The target, a pentapeptide repeat-containing protein from Nostocaceae: MEAANLDNTNLSGANLRGAYMEGTELNDAILNGANLSGARGGQANFINASFVNTNLSGAEMYQCGFNGANFSHAILRDAFVNHSSFDGANFTNADLRSVEGFYNIRKAIFCNTIMPDGSIWYDSIGY

The starting binder, a nanobody: QVQLQESGGGLVQPGGSLRLSCSASGSIASFRAVGWYRQALGKQRELVANIFRSGSMDYIDSVKGRFTISRDNAKNMVYLQMNSLKPEDTAVYFCNARLVPSDDSFTLDDYWGQGTQVTVSS

Predicted structure:
């Protein structure tokens, strides 16, 4: 599937609530402070993208690439991330409660992170 | 296939209330999210409210404090209580149910109702 190319785009503060973004390429994009609550971004790529202070509540980001992405202070409550990769991603101060499908987390950073089950990981690296 | 049917729309004065109902022909407990979209004449459809399987609720900023989403899984019903209605709330309101994608298709499927008109007089 060929995706629209929005690599390196600055979408800071953007209102993407409920947006349909399937197959989109957003590598190195900046989405700081954006609202992606309820967005549908399956099979999209966000390698090294920035999600600082981003609202991803209930977002459907299945089969996505998030390697190296920065989720510092992001809210991912109730997000569906099945088959997505988060290798090397930063979840410092992120809220991941009730996230579904949170696996592929090799080298991901968890510092003061609320995990899918509600537990808090203070200083851990995924493997 | 699940069918969704809305009811409860109508004409109301500013400051009034309506309760929208969405009847599902199958179980809504299995959906990842159920909710309401609206589309005003000449505008893009927008997500008004969702209620997730976890019980968490999400609202567009313009309706917070005025609208309340709820569901009754036993009756397969989704509701939108709309209070303090304003002319800018005038739209066709659509019930929506989001499926969990299957492992072998990964298609983003959902079910939509046909819509119910809400008109708030100006």
């Amino acid at each position: 599937m060929e995706a629209a190319n929005l690599d390196n785009t600055n979408l800071s503060g953007a209102n993407l609530r409920g947006a349909y973004m399937e197959g989109t390429e957003l590598n190195d994009a900046i989405l700081n402070g954006a609202n992606l609550s309820g967005a549908r971004g399956g099979q999209a790529n966000f390698i090294n993208a920035s999600f600082v202070n981003t609202n991803l509540s209930g977002a459907e980001m299945y089969q996505c690439g998030f390697n190296g992405a920065n989720f510092s202070h992001a809210i991912l409550r109730d997000a569906f991330v099945n088959h997505s990769s988060f290798d090397g991603a930063n979840f410092t101060n992120a809220d991941l409660r009730s996230v579904e499908g949170f696996y592929n987390i090799r080298k991901a950073i968890f510092c003061n992170t609320i995990m899918p089950d509600g537990s808090i990981w203070y200083d851990s690296i995924g493997y | 296939q699940v069918q969704l049917q809305e009811s409860g729309g109508g004409l109301v004065q500013p400051g009034g209330s309506l309760r929208l109902s969405c009847s599902a022909s199958g179980s809504i407990a299995s959906f990842r999210a159920v909710g309401w979209y609206r589309q005003a004449l000449g505008k893009q459809r927008e997500l008004v409210a969702n209620i997730f399987r976890s019980g968490s609720m999400d609202y567009i900023d313009s309706v917070k404090g005025r609208f309340t989403i709820s569901r009754d899984n036993a009756k397969n019903m989704v509701y939108l209580q709309m209070n303090s209605l304003k002319p800018e709330d005038t739209a066709v309101y659509f019930c929506n149910a989001r499926l969990v994608p299957s492992d072998d298709s990964f298609t983003l499927d959902d079910y939509w109702g046909q819509g119910t008109q809400v008109t708030v007089s100006s």

The site lay across the target's loops, with basic R17 and R40, acidic E60, D78 and E100, and the rings of Y62, F80 and H83. The nanobody met it with all three CDRs and part of its framework. Numbering runs sequentially along each chain, not by an antibody scheme. All structures and binding effects here were computed, and only experiments could confirm them.

Each variant was made from the best design so far, the reference, which was initially the starting nanobody.

## F52Y

The CDR2 swap F52Y gave a predicted gain and became the reference. Tyrosine lay against the target's G58 and D78 just as phenylalanine had, so the contacts did not reveal what the added hydroxyl contributed.

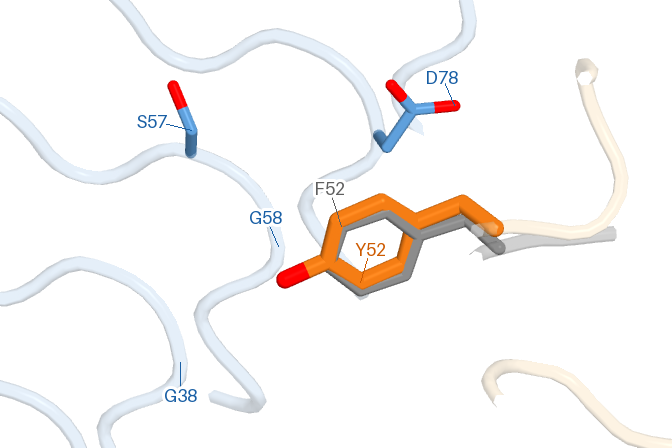
F52Y, with the old side chain in gray, the new one in orange, and target residues G38, S57, G58 and D78 in blue. Throughout, dashed lines are the polar contacts of just the one model drawn; a bond that most other predictions lack is treated as absent in the text.

## S54N and L108Y

With S54N in CDR2 and L108Y in CDR3, computed binding went down sharply. In the reference, S54 hydrogen-bonded to target D78, and L108 rested against target R40, E60 and Y62. The variant could not be placed reliably. Either larger side chain may have crowded its neighbors.

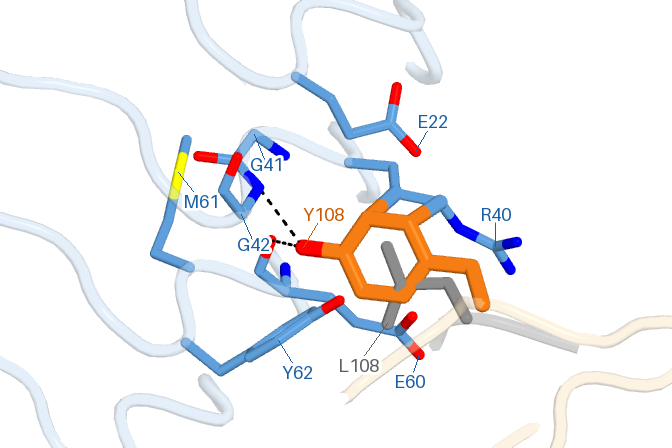
L108Y near target R40, E60 and Y62.

## R32Q

Predicted affinity fell with R32Q in CDR1. The arginine had hydrogen-bonded to the target backbone at G58 and D78, leaned on E60 and F80, and formed a salt bridge with E60. Of these, glutamine kept only the bond to D78, probably because it is shorter and uncharged. Contacts elsewhere were both gained and lost, without making up the difference.

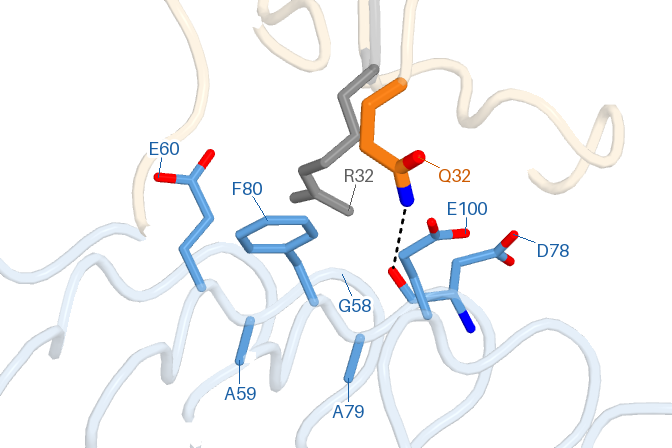
R32Q among target G58, E60, D78 and F80.

## F106R

F106R in CDR3 left computed binding about level and was not kept. The backbone hydrogen bond to target Y62 survived, while the ring's packing against target Y62 and H83 disappeared. That packing apparently contributed little in this setting.

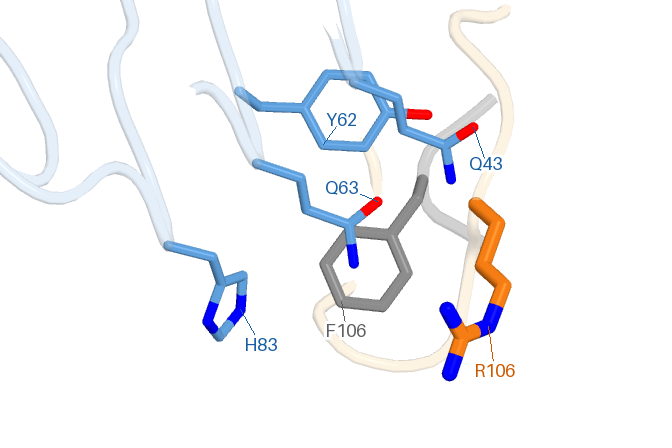
F106R beside target Y62, Q63 and H83.

## R98P and D110R

Together, the CDR3 swaps R98P and D110R brought a large predicted loss. R98 had hydrogen-bonded to the backbone of target G38 and lain along R40 despite their like charges. Binder D110 had paired with that same arginine and hydrogen-bonded to target Y20. No dependable complex emerged. Reversing the charge beside R40 could have caused repulsion, and proline could have distorted the loop, but the effects were not separated.

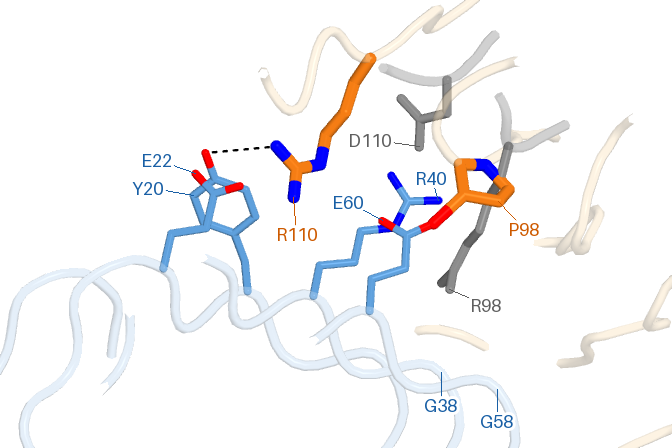
R98P and D110R with target Y20, G38, R40 and E60.

## S54P

On its own, S54P made predicted affinity fall steeply. Proline has no hydroxyl to replace the serine's hydrogen bond to target D78, and it also restricts the backbone. Either could have unsettled CDR2, although the modelled complex was too uncertain to show how.

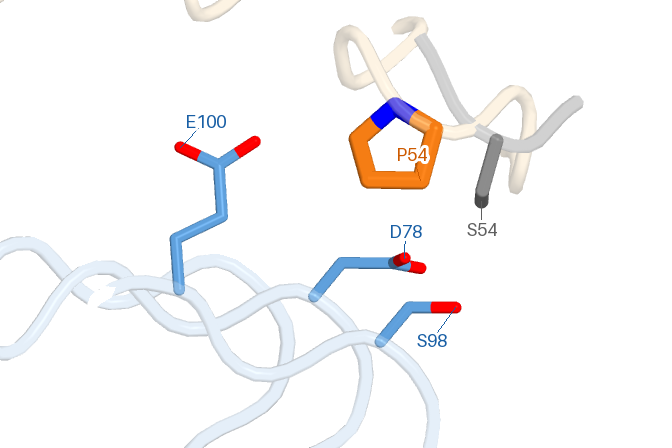
S54P near target D78, S98 and E100.

## S56G and T107G

Computed binding went up markedly with S56G in CDR2 and T107G in CDR3, and both were carried forward. Position 56 gave up its hydrogen bond to target D78, while position 107 only grazed target Y62 before and after.

Elsewhere, binder Y37 and N96 gained hydrogen bonds to target R40, and binder L108 traded R40 for F80. Binder R98 lost its bond to target G38, and binder P101 left F80. The glycines may have let the loops settle into a better overall fit, but neither could be credited alone.

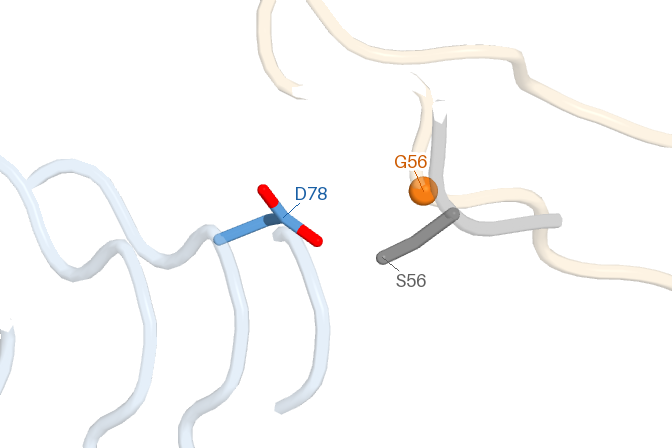
S56G beside target D78.

## F106W

F106W made no appreciable difference to predicted affinity, so the reference stood. Tryptophan sat against target Q63 and H83, as phenylalanine now did. There seemed to be room for a larger ring, but no reward for it.

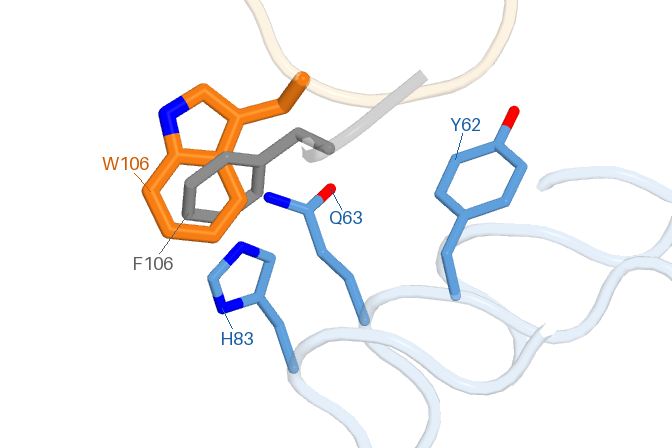
F106W with target Y62, Q63 and H83.

## L108W

A predicted loss followed L108W. Leucine had fitted against target E60, Y62 and F80. Tryptophan stayed on Y62 and added a hydrogen bond to it, but lost E60 and F80. The compact, branched side chain probably suited this junction better than a broad, rigid ring.

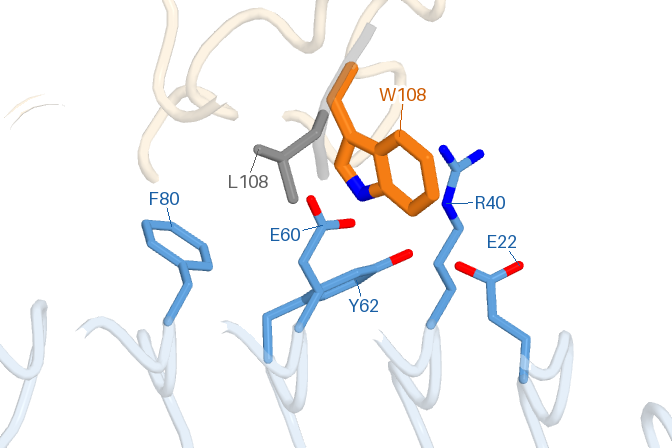
L108W among target E60, Y62 and F80.

## Y52H and G107A

Combining Y52H with G107A sent computed binding far down. Y52 had covered target G58 and D78, and G107 had only brushed target Y62. The variant had no trustworthy bound structure. Histidine offers a smaller, more polar ring and alanine allows less backbone freedom, so either might have been responsible.

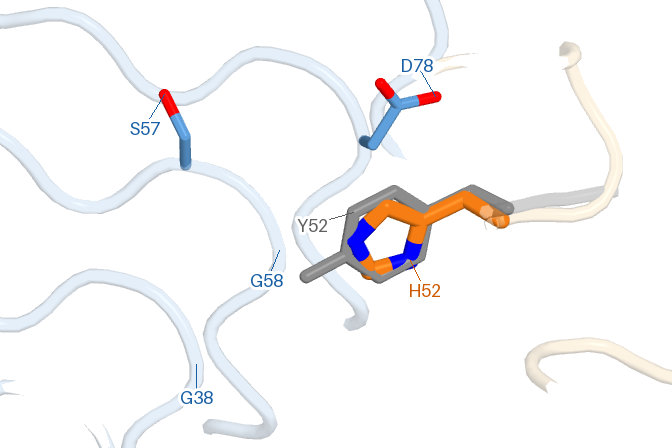
Y52H near target G38, S57, G58 and D78.

## R32Y

R32Y produced a large predicted loss. Tyrosine preserved the hydrogen bonds to the target backbone at G58 and D78 and the contact with F80, but lost the salt bridge and packing with E60. Binder L47 also let go of target R17, and binder L108 of target Y62. Since glutamine had forfeited E60 too, the positive charge looked important here.

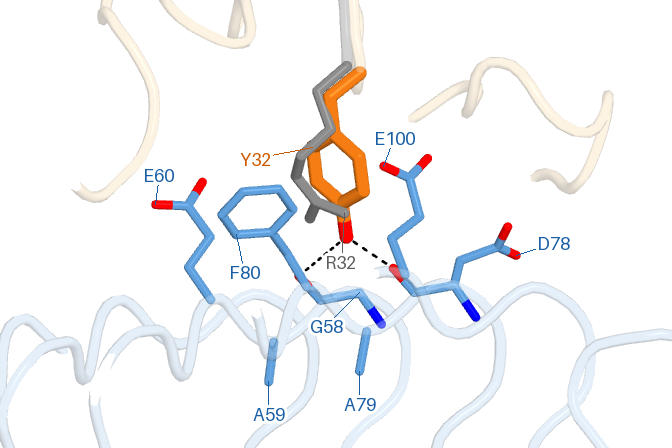
R32Y among target G58, E60, D78 and F80.

## P101D and F106W

Predicted affinity held roughly steady with P101D and F106W in CDR3, and neither was adopted. Position 101 had no lasting target contact as either residue, and the ring at 106 stayed against target Q63 and H83. Binder L108 lost target Y62 at no evident net cost.

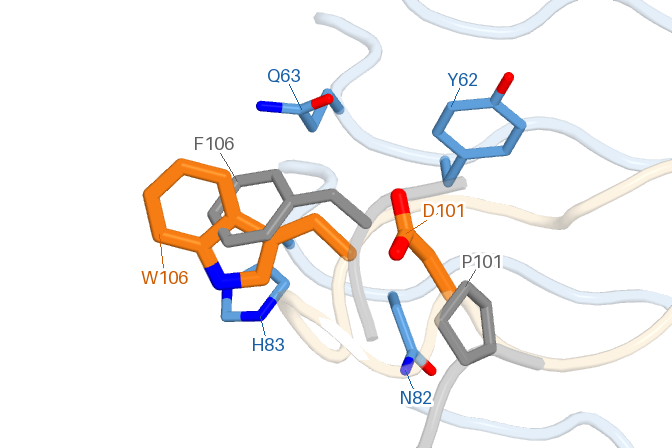
P101D and F106W with target Y62, Q63, N82 and H83.

## V100P and F106Y

The CDR3 pair V100P and F106Y gave neither a clear predicted gain nor a loss, leaving the reference in place. Proline dropped valine's contact with target F80, tyrosine kept the packing against target Q63 and H83, and binder L108 again lost target Y62. The valine's contact seemed dispensable, unless the tyrosine compensated.

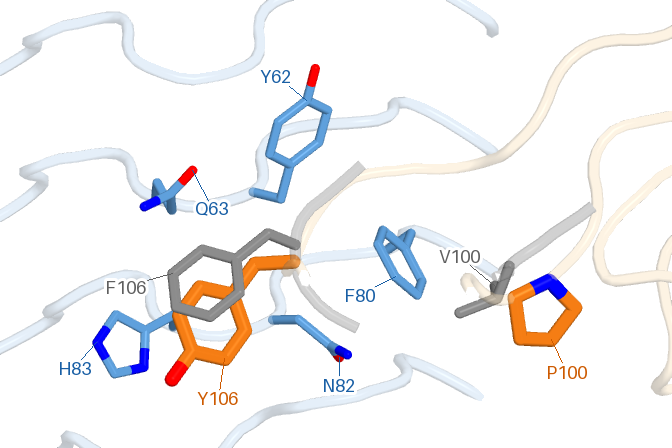
V100P and F106Y near target Q63, F80 and H83.

## D58F, V100S and L108Y

Computed binding went down heavily when D58F in CDR2 was joined by V100S and L108Y. In the reference, D58 formed a salt bridge with target R17, V100 touched target F80, and L108 nestled against target E60, Y62 and F80. The variant found no convincing position on the target. Losing the charge pair and enlarging residue 108 were both plausible causes, though neither was isolated.

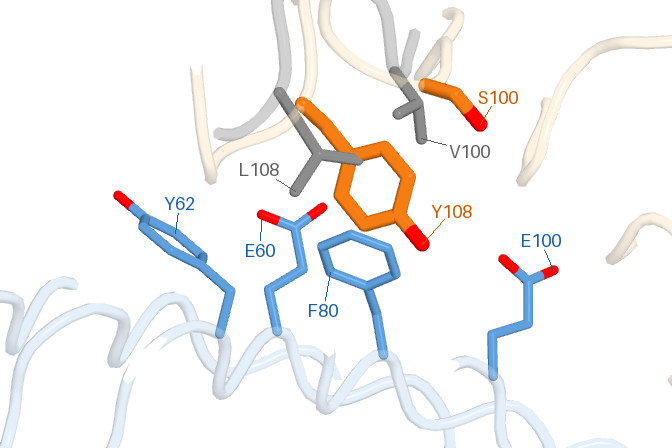
V100S and L108Y with target E60, Y62 and F80.

## D58E, R98Y and V100W

With D58E, R98Y and V100W, predicted affinity fell a long way. These swaps lengthened the acid paired with target R17, removed the arginine that had formed a salt bridge with target E60, and added bulk beside target F80. The resulting complex was too uncertain to say which mattered.

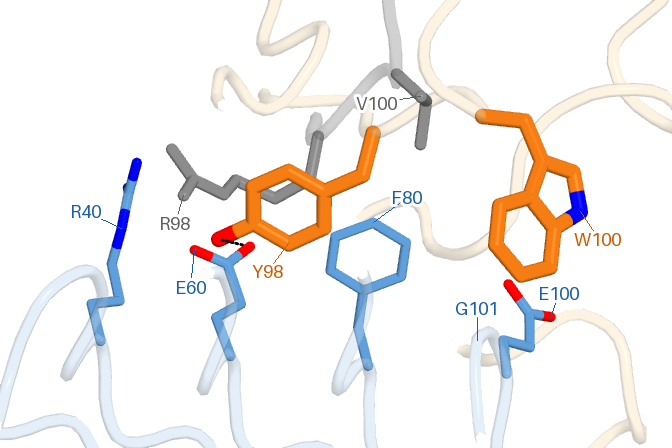
R98Y and V100W near target R40, E60 and F80.

## G56E and F106Y

G56E with F106Y led to a large predicted loss. Yet where glycine had hardly reached target D78, glutamate made a salt bridge with target R77. Tyrosine kept target Q63 and H83, adding packing against Y62 and a hydrogen bond to H83, while binder L108 lost Y62. These contacts did not explain the result. Because F106Y had been tolerated earlier, a need for glycine's flexibility at 56 was a reasonable guess.

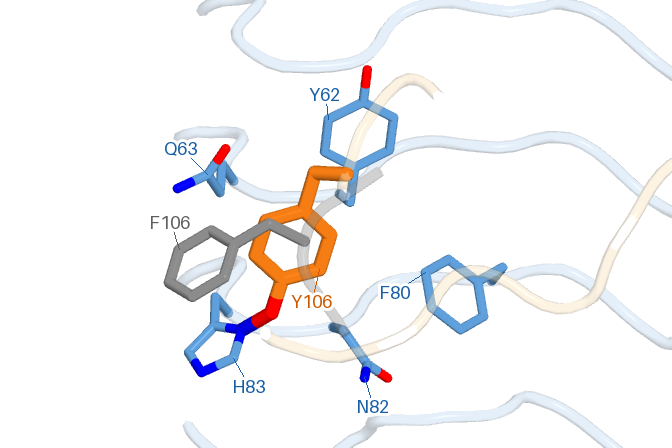
F106Y beside target Y62, Q63 and H83.

## Y59I, F106Y and D109L

Predicted affinity rose with Y59I in CDR2 plus F106Y and D109L in CDR3, and all three were kept. Position 59 still only skimmed target R17, the ring at 106 still met target Q63 and H83, and position 109 had no stable target contact either way. Nothing in the contacts accounted for the rise or singled out one swap.

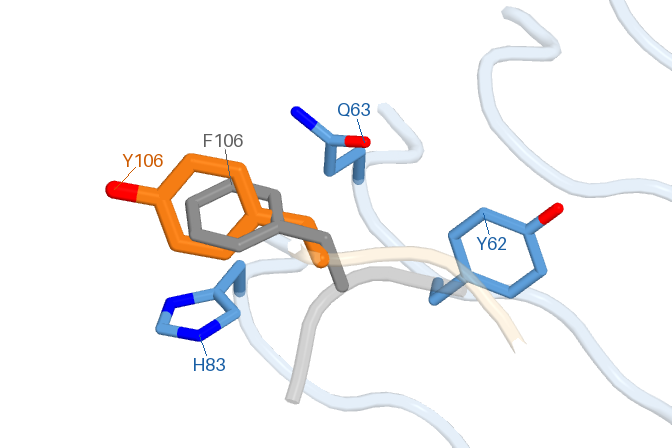
F106Y with target Y62, Q63 and H83.

## The resulting design

That last variant was the best overall. It carried F52Y, S56G, Y59I, F106Y, T107G and D109L, for a large predicted gain over the start.

Its sequence: QVQLQESGGGLVQPGGSLRLSCSASGSIASFRAVGWYRQALGKQRELVANIYRSGGMDIIDSVKGRFTISRDNAKNMVYLQMNSLKPEDTAVYFCNARLVPSDDSYGLLDYWGQGTQVTVSS

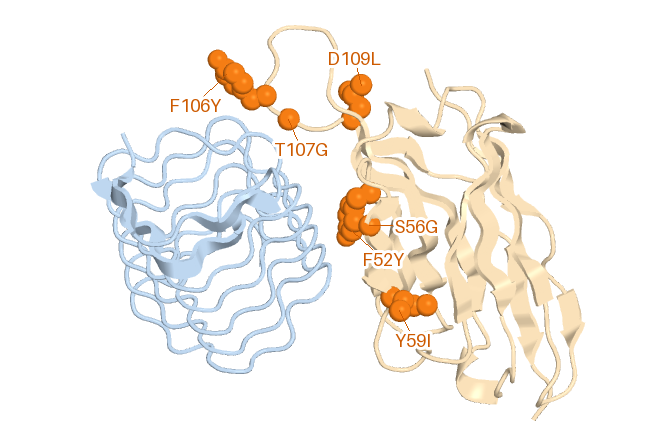
The final complex, with the target in pale blue, the binder in pale orange and the side chains changed from the start as orange spheres.

## What the predictions favored

The predictions favored a binder that answered the target's charges. Arginine at 32 had the clearest support: in the final model it bonded to the target backbone, lay against F80 and paired with E60 and E100. Binder R53 and R98 also met E100 and E60, respectively, while binder D58 and D110 paired with target R17 and R40, though none of these was varied alone. Binder L47, V48 and I60 added contacts to R17, and Y37 and N96 hydrogen-bonded to R40.

Near target D78, the preferred binder residues were tyrosine at 52 and serine at 54. Leucine at 108 suited the junction of target E60, Y62 and F80. Glycines at 56 and 107 were favored as a pair, and I59, Y106 and L109 as a group, although position 106 accepted quite different side chains.

The predictions argued against neutral replacements at 32, proline at 54 and a large aromatic at 108. They also disfavored combinations that replaced R98, removed the acid at 58 or 110, or put glutamate at 56. An added hydrogen bond or salt bridge was no guarantee of a predicted gain.